# Side-chain swaps in a minibinder for biphenyl 2,3-dioxygenase

Target, bacterial biphenyl 2,3-dioxygenase: MSEFIKVATLDEIPLNARKLIEVEGFEIALFNLDGEIYAIENICTHDGGPLGEGTIVNGHEVECPRHGARFDIRTGAALCLPAFEPTNSYAVRVEGQDVLMESPV

Starting binder: SEREYKRERMKDTEKRIIELIEEGASKEELRDPIKEYFRLHKILPTYEEYRRIRKIIKEYFKEQREKRRREGGGSKGKKKKKKNQ

In silico complex, binder last:
Amino acid sequence: MSEFIKVATLDEIPLNARKLIEVEGFEIALFNLDGEIYAIENICTHDGGPLGEGTIVNGHEVECPRHGARFDIRTGAALCLPAFEPTNSYAVRVEGQDVLMESPV
Amino acid sequence: SEREYKRERMKDTEKRIIELIEEGASKEELRDPIKEYFRLHKILPTYEEYRRIRKIIKEYFKEQREKRRREGGGSKGKKKKKKNQ
């Protein structure tokens, strides 16, 4: 079984908001997209930029603030140049008010 | 310069992470060095160095989980000794 770690409470991530967190040393961006919580690593695979600080576009994509590579928040997939590779994404479960995330290690 | 200083600190932190891995460090022992590397890495515009270190860390913890499974069921010895209390 994958290890899940409590990383936040639901009220810390309001609808259509994000929260940057640290989990076991790694920076993770948590996104609340219409009531569903997603987790991706705060790293653009083009140049290492702070992906999680980007603009949410088209409801489920985040645009890296450096060179505009877009990623699917739900999967980490790179959606346009200059990024080619997905960023890491992690499974999330909500239990009551607790947001649990798959350990990044 | 400030950029040179930050690169040196990032290289030092990378070296520290690798040394800790060679010593068989736990998640707790690696947490702060990893956090510092991420903080420094975001300032520098490169993904390749991050990708390499991230892969090393991921493979290390995969190996540690596999060793734990083997030690629970097998006669194989550890390759490195753990620090004892």

All structures and binding outcomes here were computed rather than measured.

## Valine for Ile34, arginine for Tyr50

The first mutant put valine in place of binder Ile34, which rested on the target's Gly25 and Phe26, and arginine in place of Tyr50, which met target Ile43 and hydrogen-bonded to Glu41. Predicted engagement of the target waned sharply. No reliable docking emerged, and neither swap could be blamed alone. The starting binder remained the template, the design on which further swaps were made.

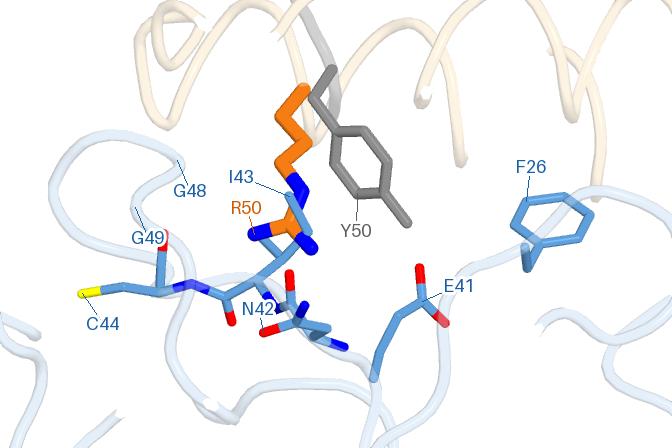
Arginine for Tyr50 near target Phe26, Glu41 and Ile43, laid onto the earlier design's pose, with the old side chain gray, the new orange and target residues blue. These views use one predicted model apiece and draw its polar contacts as dashes; the discussion ignores those that don't recur across predictions.

## Serine for Ile34

Serine went in place of binder Ile34, the neighbor of target Gly25 and Phe26. Computed against the template, the outcome was negative for binding. Serine reached Gly25 but not Phe26, probably being too small and polar to cover the aromatic ring.

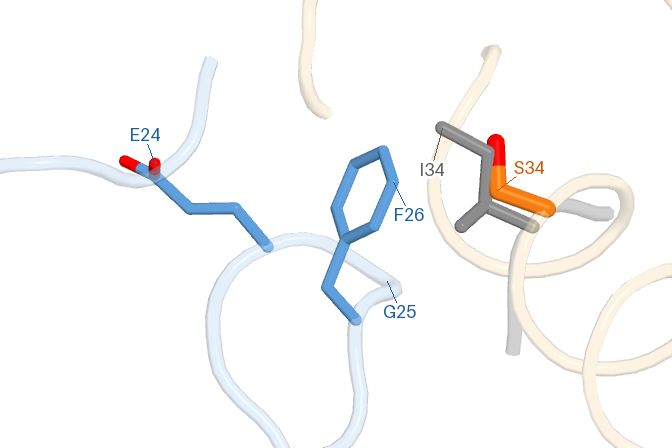
Serine for Ile34 beside target Glu24, Gly25 and Phe26.

## Glutamine for Ile34, alanine for Phe61

Glutamine replaced binder Ile34, over target Gly25 and Phe26, and alanine replaced Phe61, which lay against target Val105. The model indicated a greatly weakened interface and settled on no dependable pose. Both swaps removed hydrophobic surface, a plausible cause, though their shares were unresolved.

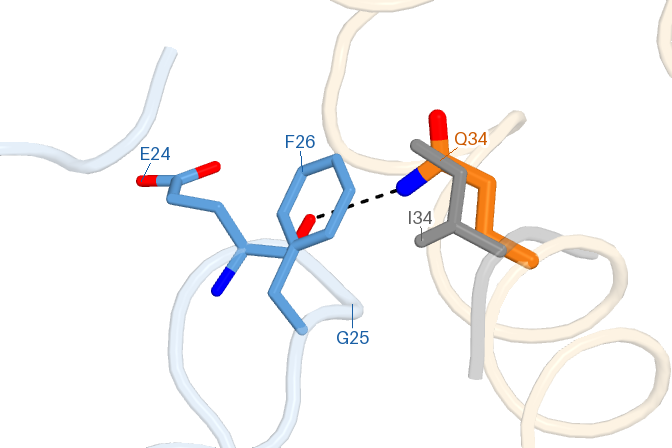
Glutamine for Ile34 near target Glu24, Gly25 and Phe26.

## Glycine for Pro45

This mutant had glycine in place of Pro45, a binder loop residue that grazed target Asp47 and Arg66. By the model's reckoning it was a stronger binder, and it became the template. Glycine merely brushed Asp47, so contacts did not explain the gain. A more flexible loop may have let the flanking helices settle better.

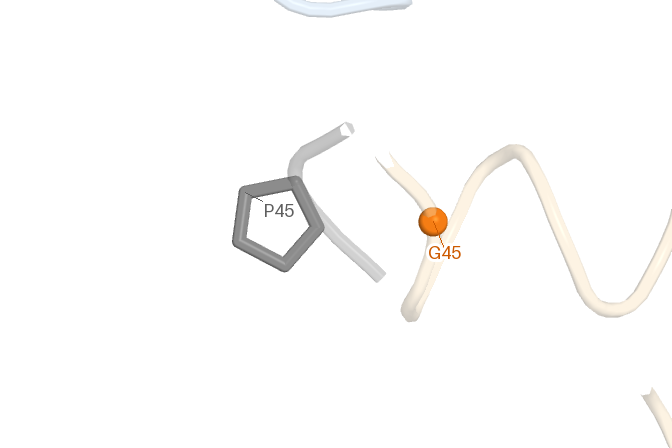
Glycine for Pro45, with the old binder laid onto the new pose and no target residue close enough to draw.

## Valine for Phe38

Valine took the place of binder Phe38, which in this template only skimmed target Gly25 and Glu27. Predicted binding was better than the template's, and the swap was carried forward. Valine nestled against target Phe26 and Glu27, while binder Tyr50 gained contact with Phe26. The smaller side chain apparently allowed a closer fit.

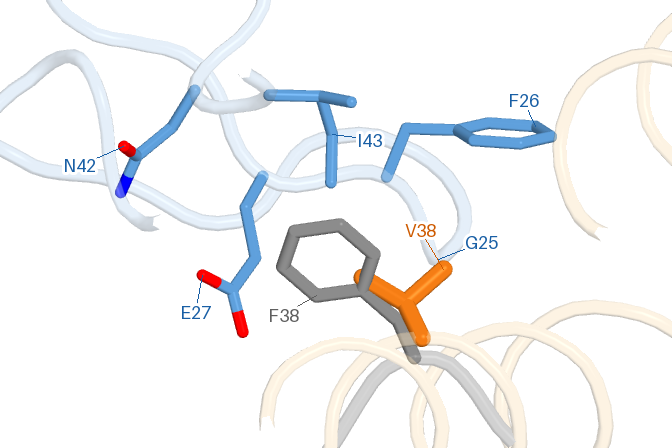
Valine for Phe38 beside target Gly25, Phe26 and Glu27.

## Methionine for Lys27, proline for Gly45

Methionine replaced binder Lys27, which formed salt bridges with target Glu3 and Glu24 and leaned on Val105, while proline returned in place of Gly45, near target Asp47. Modelled engagement waned. Methionine still touched Glu24 and Val105 but could not pair with the acids. That loss may have mattered, but the mutant also undid the favorable glycine swap.

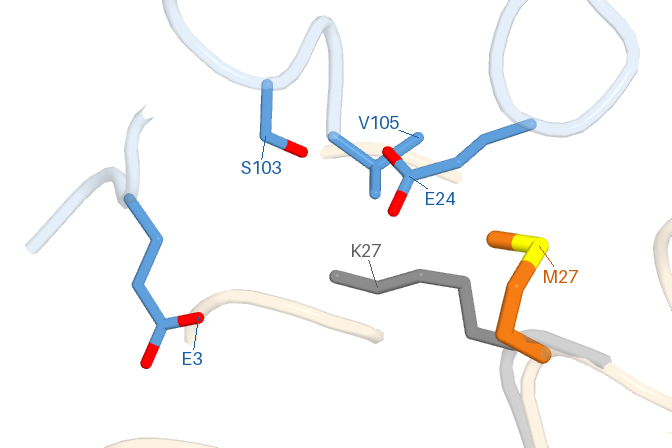
Methionine for Lys27 among target Glu3, Glu24, Ser103 and Val105.

## Alanine for Ile56

Alanine stood in place of binder Ile56, which had no lasting contact with the target. The computed outcome was flat for binding, and the template was retained. Alanine also stayed clear of the target, and small shifts elsewhere, including binder Glu48 nearing the like-charged target Glu85, had little net effect.

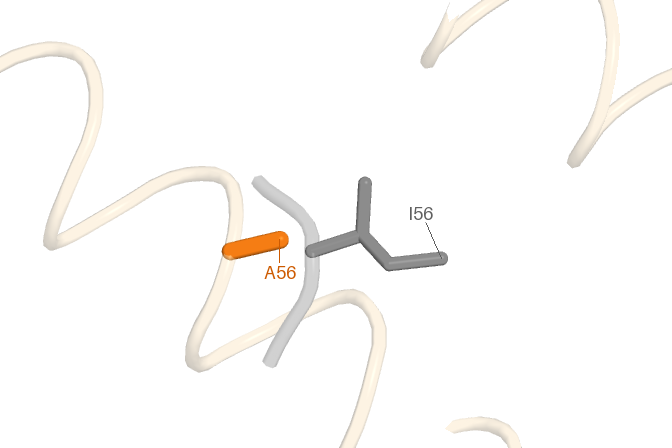
Alanine for Ile56, with no target residue close enough to draw.

## Tyrosine for Ile34

Tyrosine was put in place of binder Ile34, over target Gly25 and Phe26. According to the model, the interface was severely weakened, and the binder's placement became uncertain. Since serine had also fared poorly, the site seemed to need a hydrophobic group of a particular size and shape, which a bulky phenol ring did not supply.

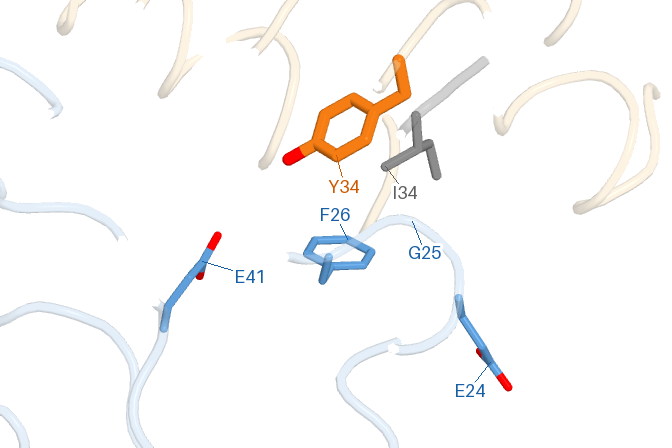
Tyrosine for Ile34 near target Gly25, Phe26 and Glu41.

## Arginine for Val38

Arginine replaced binder Val38, which sat against target Phe26 and Glu27. The model reckoned this mutant a far weaker binder. Arginine made a salt bridge with target Glu27 and a hydrogen bond to the Gly25 backbone, but left Phe26. Binder Lys42 lost its close fit against Glu27 and its backbone bond to target Arg66. The long side chain probably disturbed its neighbors, costing more than its new bonds returned.

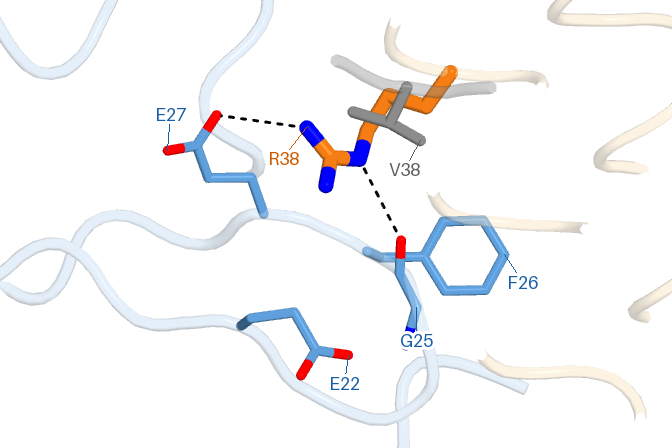
Arginine for Val38 near target Gly25, Phe26 and Glu27.

## Valine for His41, arginine for Lys42

Valine went in place of binder His41, which grazed target Gly48, and arginine in place of Lys42, which paired with target Glu27, touched Ile43 and Pro50, and made a backbone bond to Arg66. Expected binding surpassed the template's, and both swaps were adopted.

Valine only brushed target Asp47. Arginine kept the links to Glu27, Pro50 and Arg66 and added hydrogen bonds to the backbone of target Asn42 and Gly48. Its guanidinium group, able to donate in several directions, was a likely source of the gain, although neither swap was tested alone.

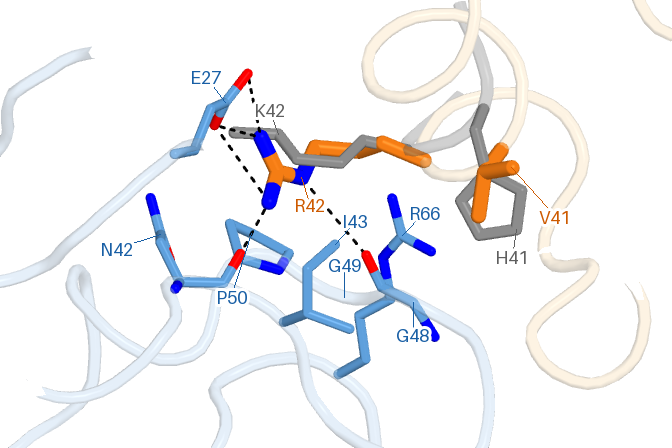
Arginine for Lys42 and valine for His41, with target Glu27, Asn42, Gly48, Pro50 and Arg66.

## Valine for Lys27, tryptophan for Arg54

Valine replaced binder Lys27, the partner of target Glu3 and Glu24, and tryptophan replaced Arg54. That arginine lay on target Phe26, formed a salt bridge with Glu41, and hydrogen-bonded to Tyr90 and the Pro104 backbone. Predicted engagement fell steeply. Valine touched target Glu24 and Val105, and tryptophan touched Phe26, Glu41 and Asn88, but the polar bonds at both positions vanished. Nonpolar contact seemed a poor substitute for charge pairing on this acidic surface.

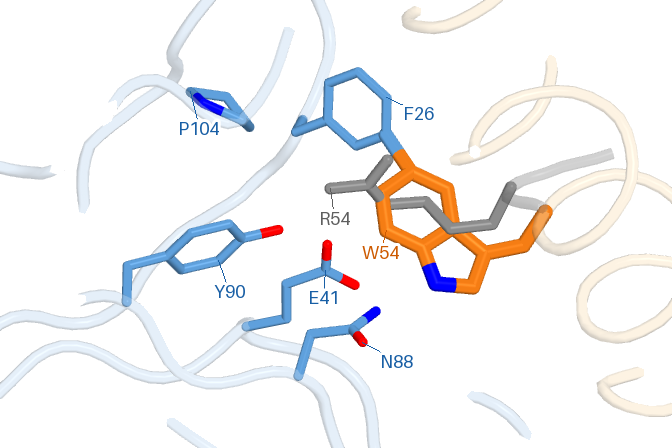
Tryptophan for Arg54 among target Phe26, Glu41, Asn88, Tyr90 and Pro104.

## Arginine for Lys58

Arginine took the place of binder Lys58, which was in marginal contact with target Val105. The computed effect on binding was neutral, and the swap was left behind. Arginine hydrogen-bonded to target Asn88, perhaps to little profit because such a bond must compete with water.

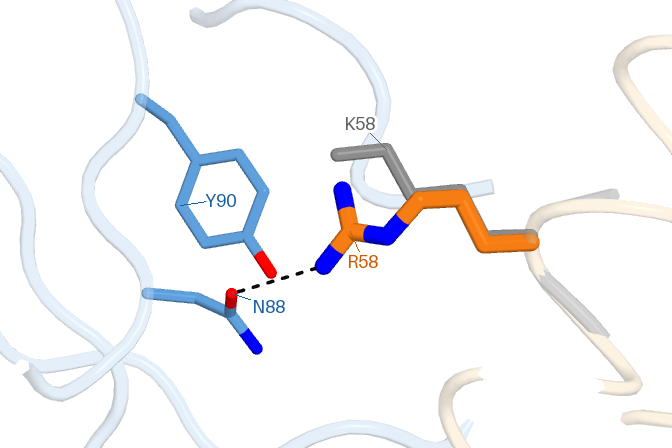
Arginine for Lys58 near target Asn88 and Tyr90.

## Tyrosine for Ile34, methionine for Arg54

Tyrosine again replaced binder Ile34, beside target Gly25 and Phe26, now with methionine in place of Arg54, which linked target Phe26, Glu41, Tyr90 and Pro104. The model pointed to a much weaker interface. Tyrosine did reach Gly25 and Phe26 here, while methionine retained only Phe26. Binder Lys58 picked up target Phe26 and Tyr90, but Lys27 lost its bridge to target Glu3. Because tyrosine alone had been very damaging, the cost of losing Arg54 could not be separated.

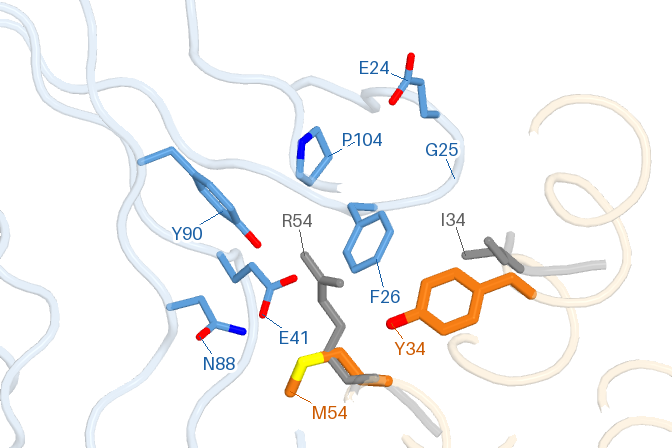
Methionine for Arg54 and tyrosine for Ile34, with target Gly25, Phe26, Glu41, Tyr90 and Pro104.

## Valine for Phe61

This mutant carried valine in place of binder Phe61, which covered target Val105. It was a weaker binder by the model's estimate. Valine still met Val105, but binder Arg65 lost its hydrogen bond to that residue's backbone, and Lys27 loosened against target Glu24 while bonding to Ser103. The larger ring probably helped hold this end of the interface in register.

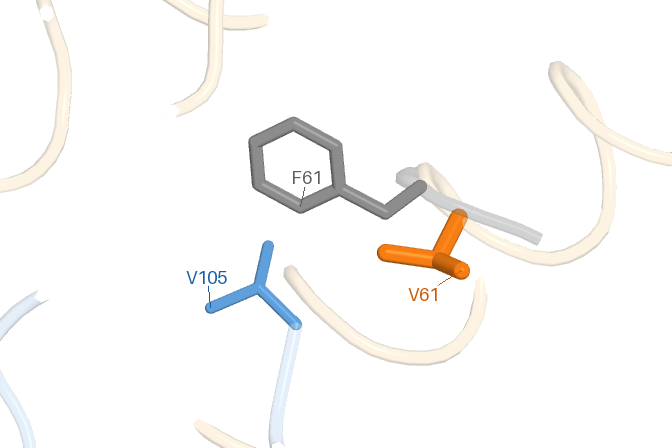
Valine for Phe61 against target Val105.

## Glutamine for Arg31, serine for Gly45

Glutamine replaced binder Arg31, which paired with target Glu22 and rested on Glu24, and serine replaced Gly45, which skimmed target Asp47 and Arg66. Predicted binding was on par with the template's, and neither swap was kept. Glutamine stayed on Glu24, and serine hydrogen-bonded to Arg66. Binder Lys35 took over the salt bridge to Glu22, and Thr46 gained a backbone bond to target Asp47, possibly offsetting the lost arginine.

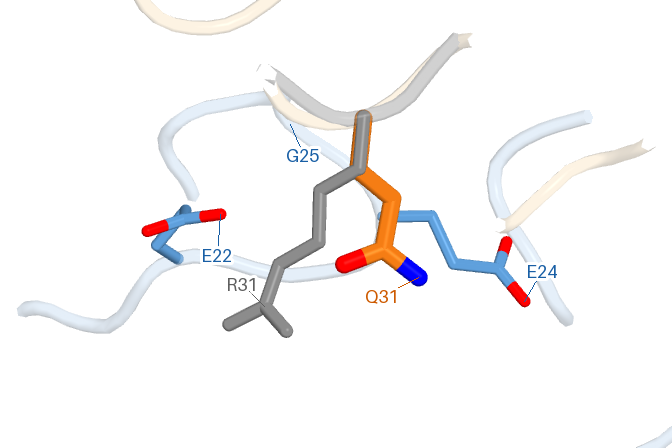
Glutamine for Arg31 near target Glu22, Glu24 and Gly25.

## Asparagine for Lys35

Asparagine went in place of binder Lys35, which lay along target Glu22 and Gly25. Modelled engagement persisted essentially unchanged, and the template stood. Asparagine hydrogen-bonded to the Gly25 backbone but left Glu22, while binder Arg42 lost its bond to target Gly48. Gains and losses appeared to cancel.

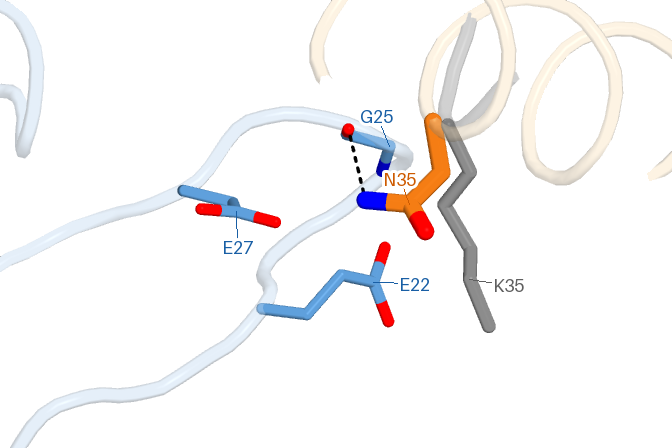
Asparagine for Lys35 near target Glu22, Gly25 and Glu27.

## Aspartate for Lys27, histidine for Gly45

Aspartate replaced binder Lys27, the cation between target Glu3 and Glu24, and histidine replaced Gly45, at the fringe of target Asp47 and Arg66. The computed result was unfavorable for binding. Histidine hydrogen-bonded to both Asp47 and Arg66, whereas aspartate lost the salt bridges and brought a negative charge close to Glu24. Repulsion was a plausible cause, though the loop swap may have contributed.

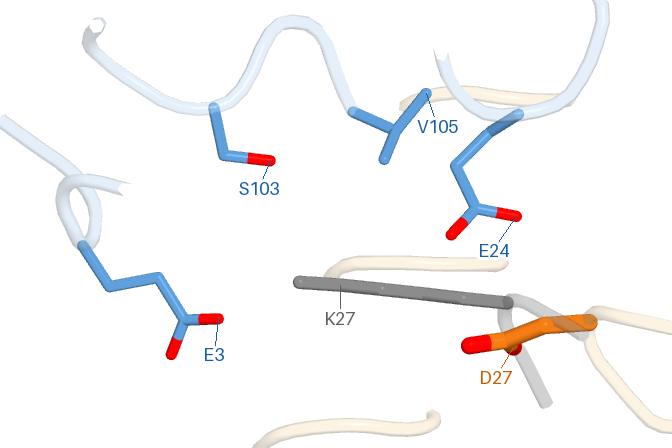
Aspartate for Lys27 among target Glu3, Glu24, Ser103 and Val105.

## Serine for Lys62

Serine was put in place of binder Lys62, which had no persistent partner on the target. The model left the interface intact, with predicted binding about level, and the swap was not adopted. Serine found no partner either, consistent with a position outside the binding face.

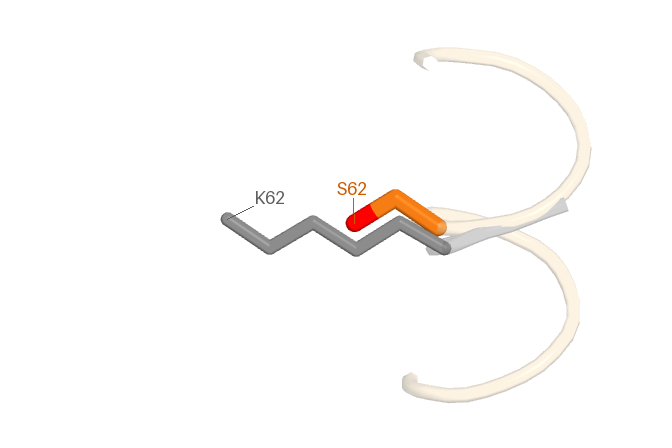
Serine for Lys62, with no target residue close enough to draw.

## What the predictions favored

The best design carried valine in place of Phe38 and His41, arginine in place of Lys42, and glycine in place of Pro45. Its interface was modelled with confidence, and its predicted binding was far better than that of the starting binder.

Final binder: SEREYKRERMKDTEKRIIELIEEGASKEELRDPIKEYVRLVRILGTYEEYRRIRKIIKEYFKEQREKRRREGGGSKGKKKKKKNQ

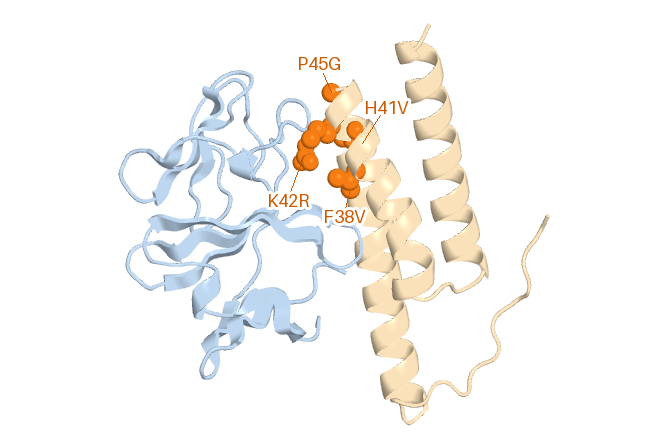
The final complex, with the target pale blue, the binder pale orange and side chains that differ from the start as orange spheres.

The predictions favored a fitted hydrophobic cover for target Phe26, supplied by binder Ile34, Tyr50 and Ile57. Position 34 did best with isoleucine, and neighboring position 38 with compact valine. Binder Phe61 suited target Val105 better than a smaller residue did, while Tyr47, never varied, lay against target Ile43, Thr45 and Asp47.

Around these contacts, the favored design met the target's acids with cations: binder Lys27 for Glu3 and Glu24, Arg42 for Glu27, and Arg54 for Glu41, with both arginines also bonding to target backbone. Every mutant lacking Lys27 or Arg54 fared worse, though each carried a second swap. Binder Arg51, also never varied, paired with target Glu85. In the binder's loop, glycine was preferred to proline at position 45, while positions 31, 35, 56, 58 and 62 tolerated the swaps tried.

The predictions argued against small polar or bulky aromatic residues at binder position 34, arginine at 38, shrinking Phe61, and, less directly, removing the positive charge at 27 or 54. An added hydrogen bond or salt bridge was no assurance of better predicted binding, especially when neighboring contacts gave way.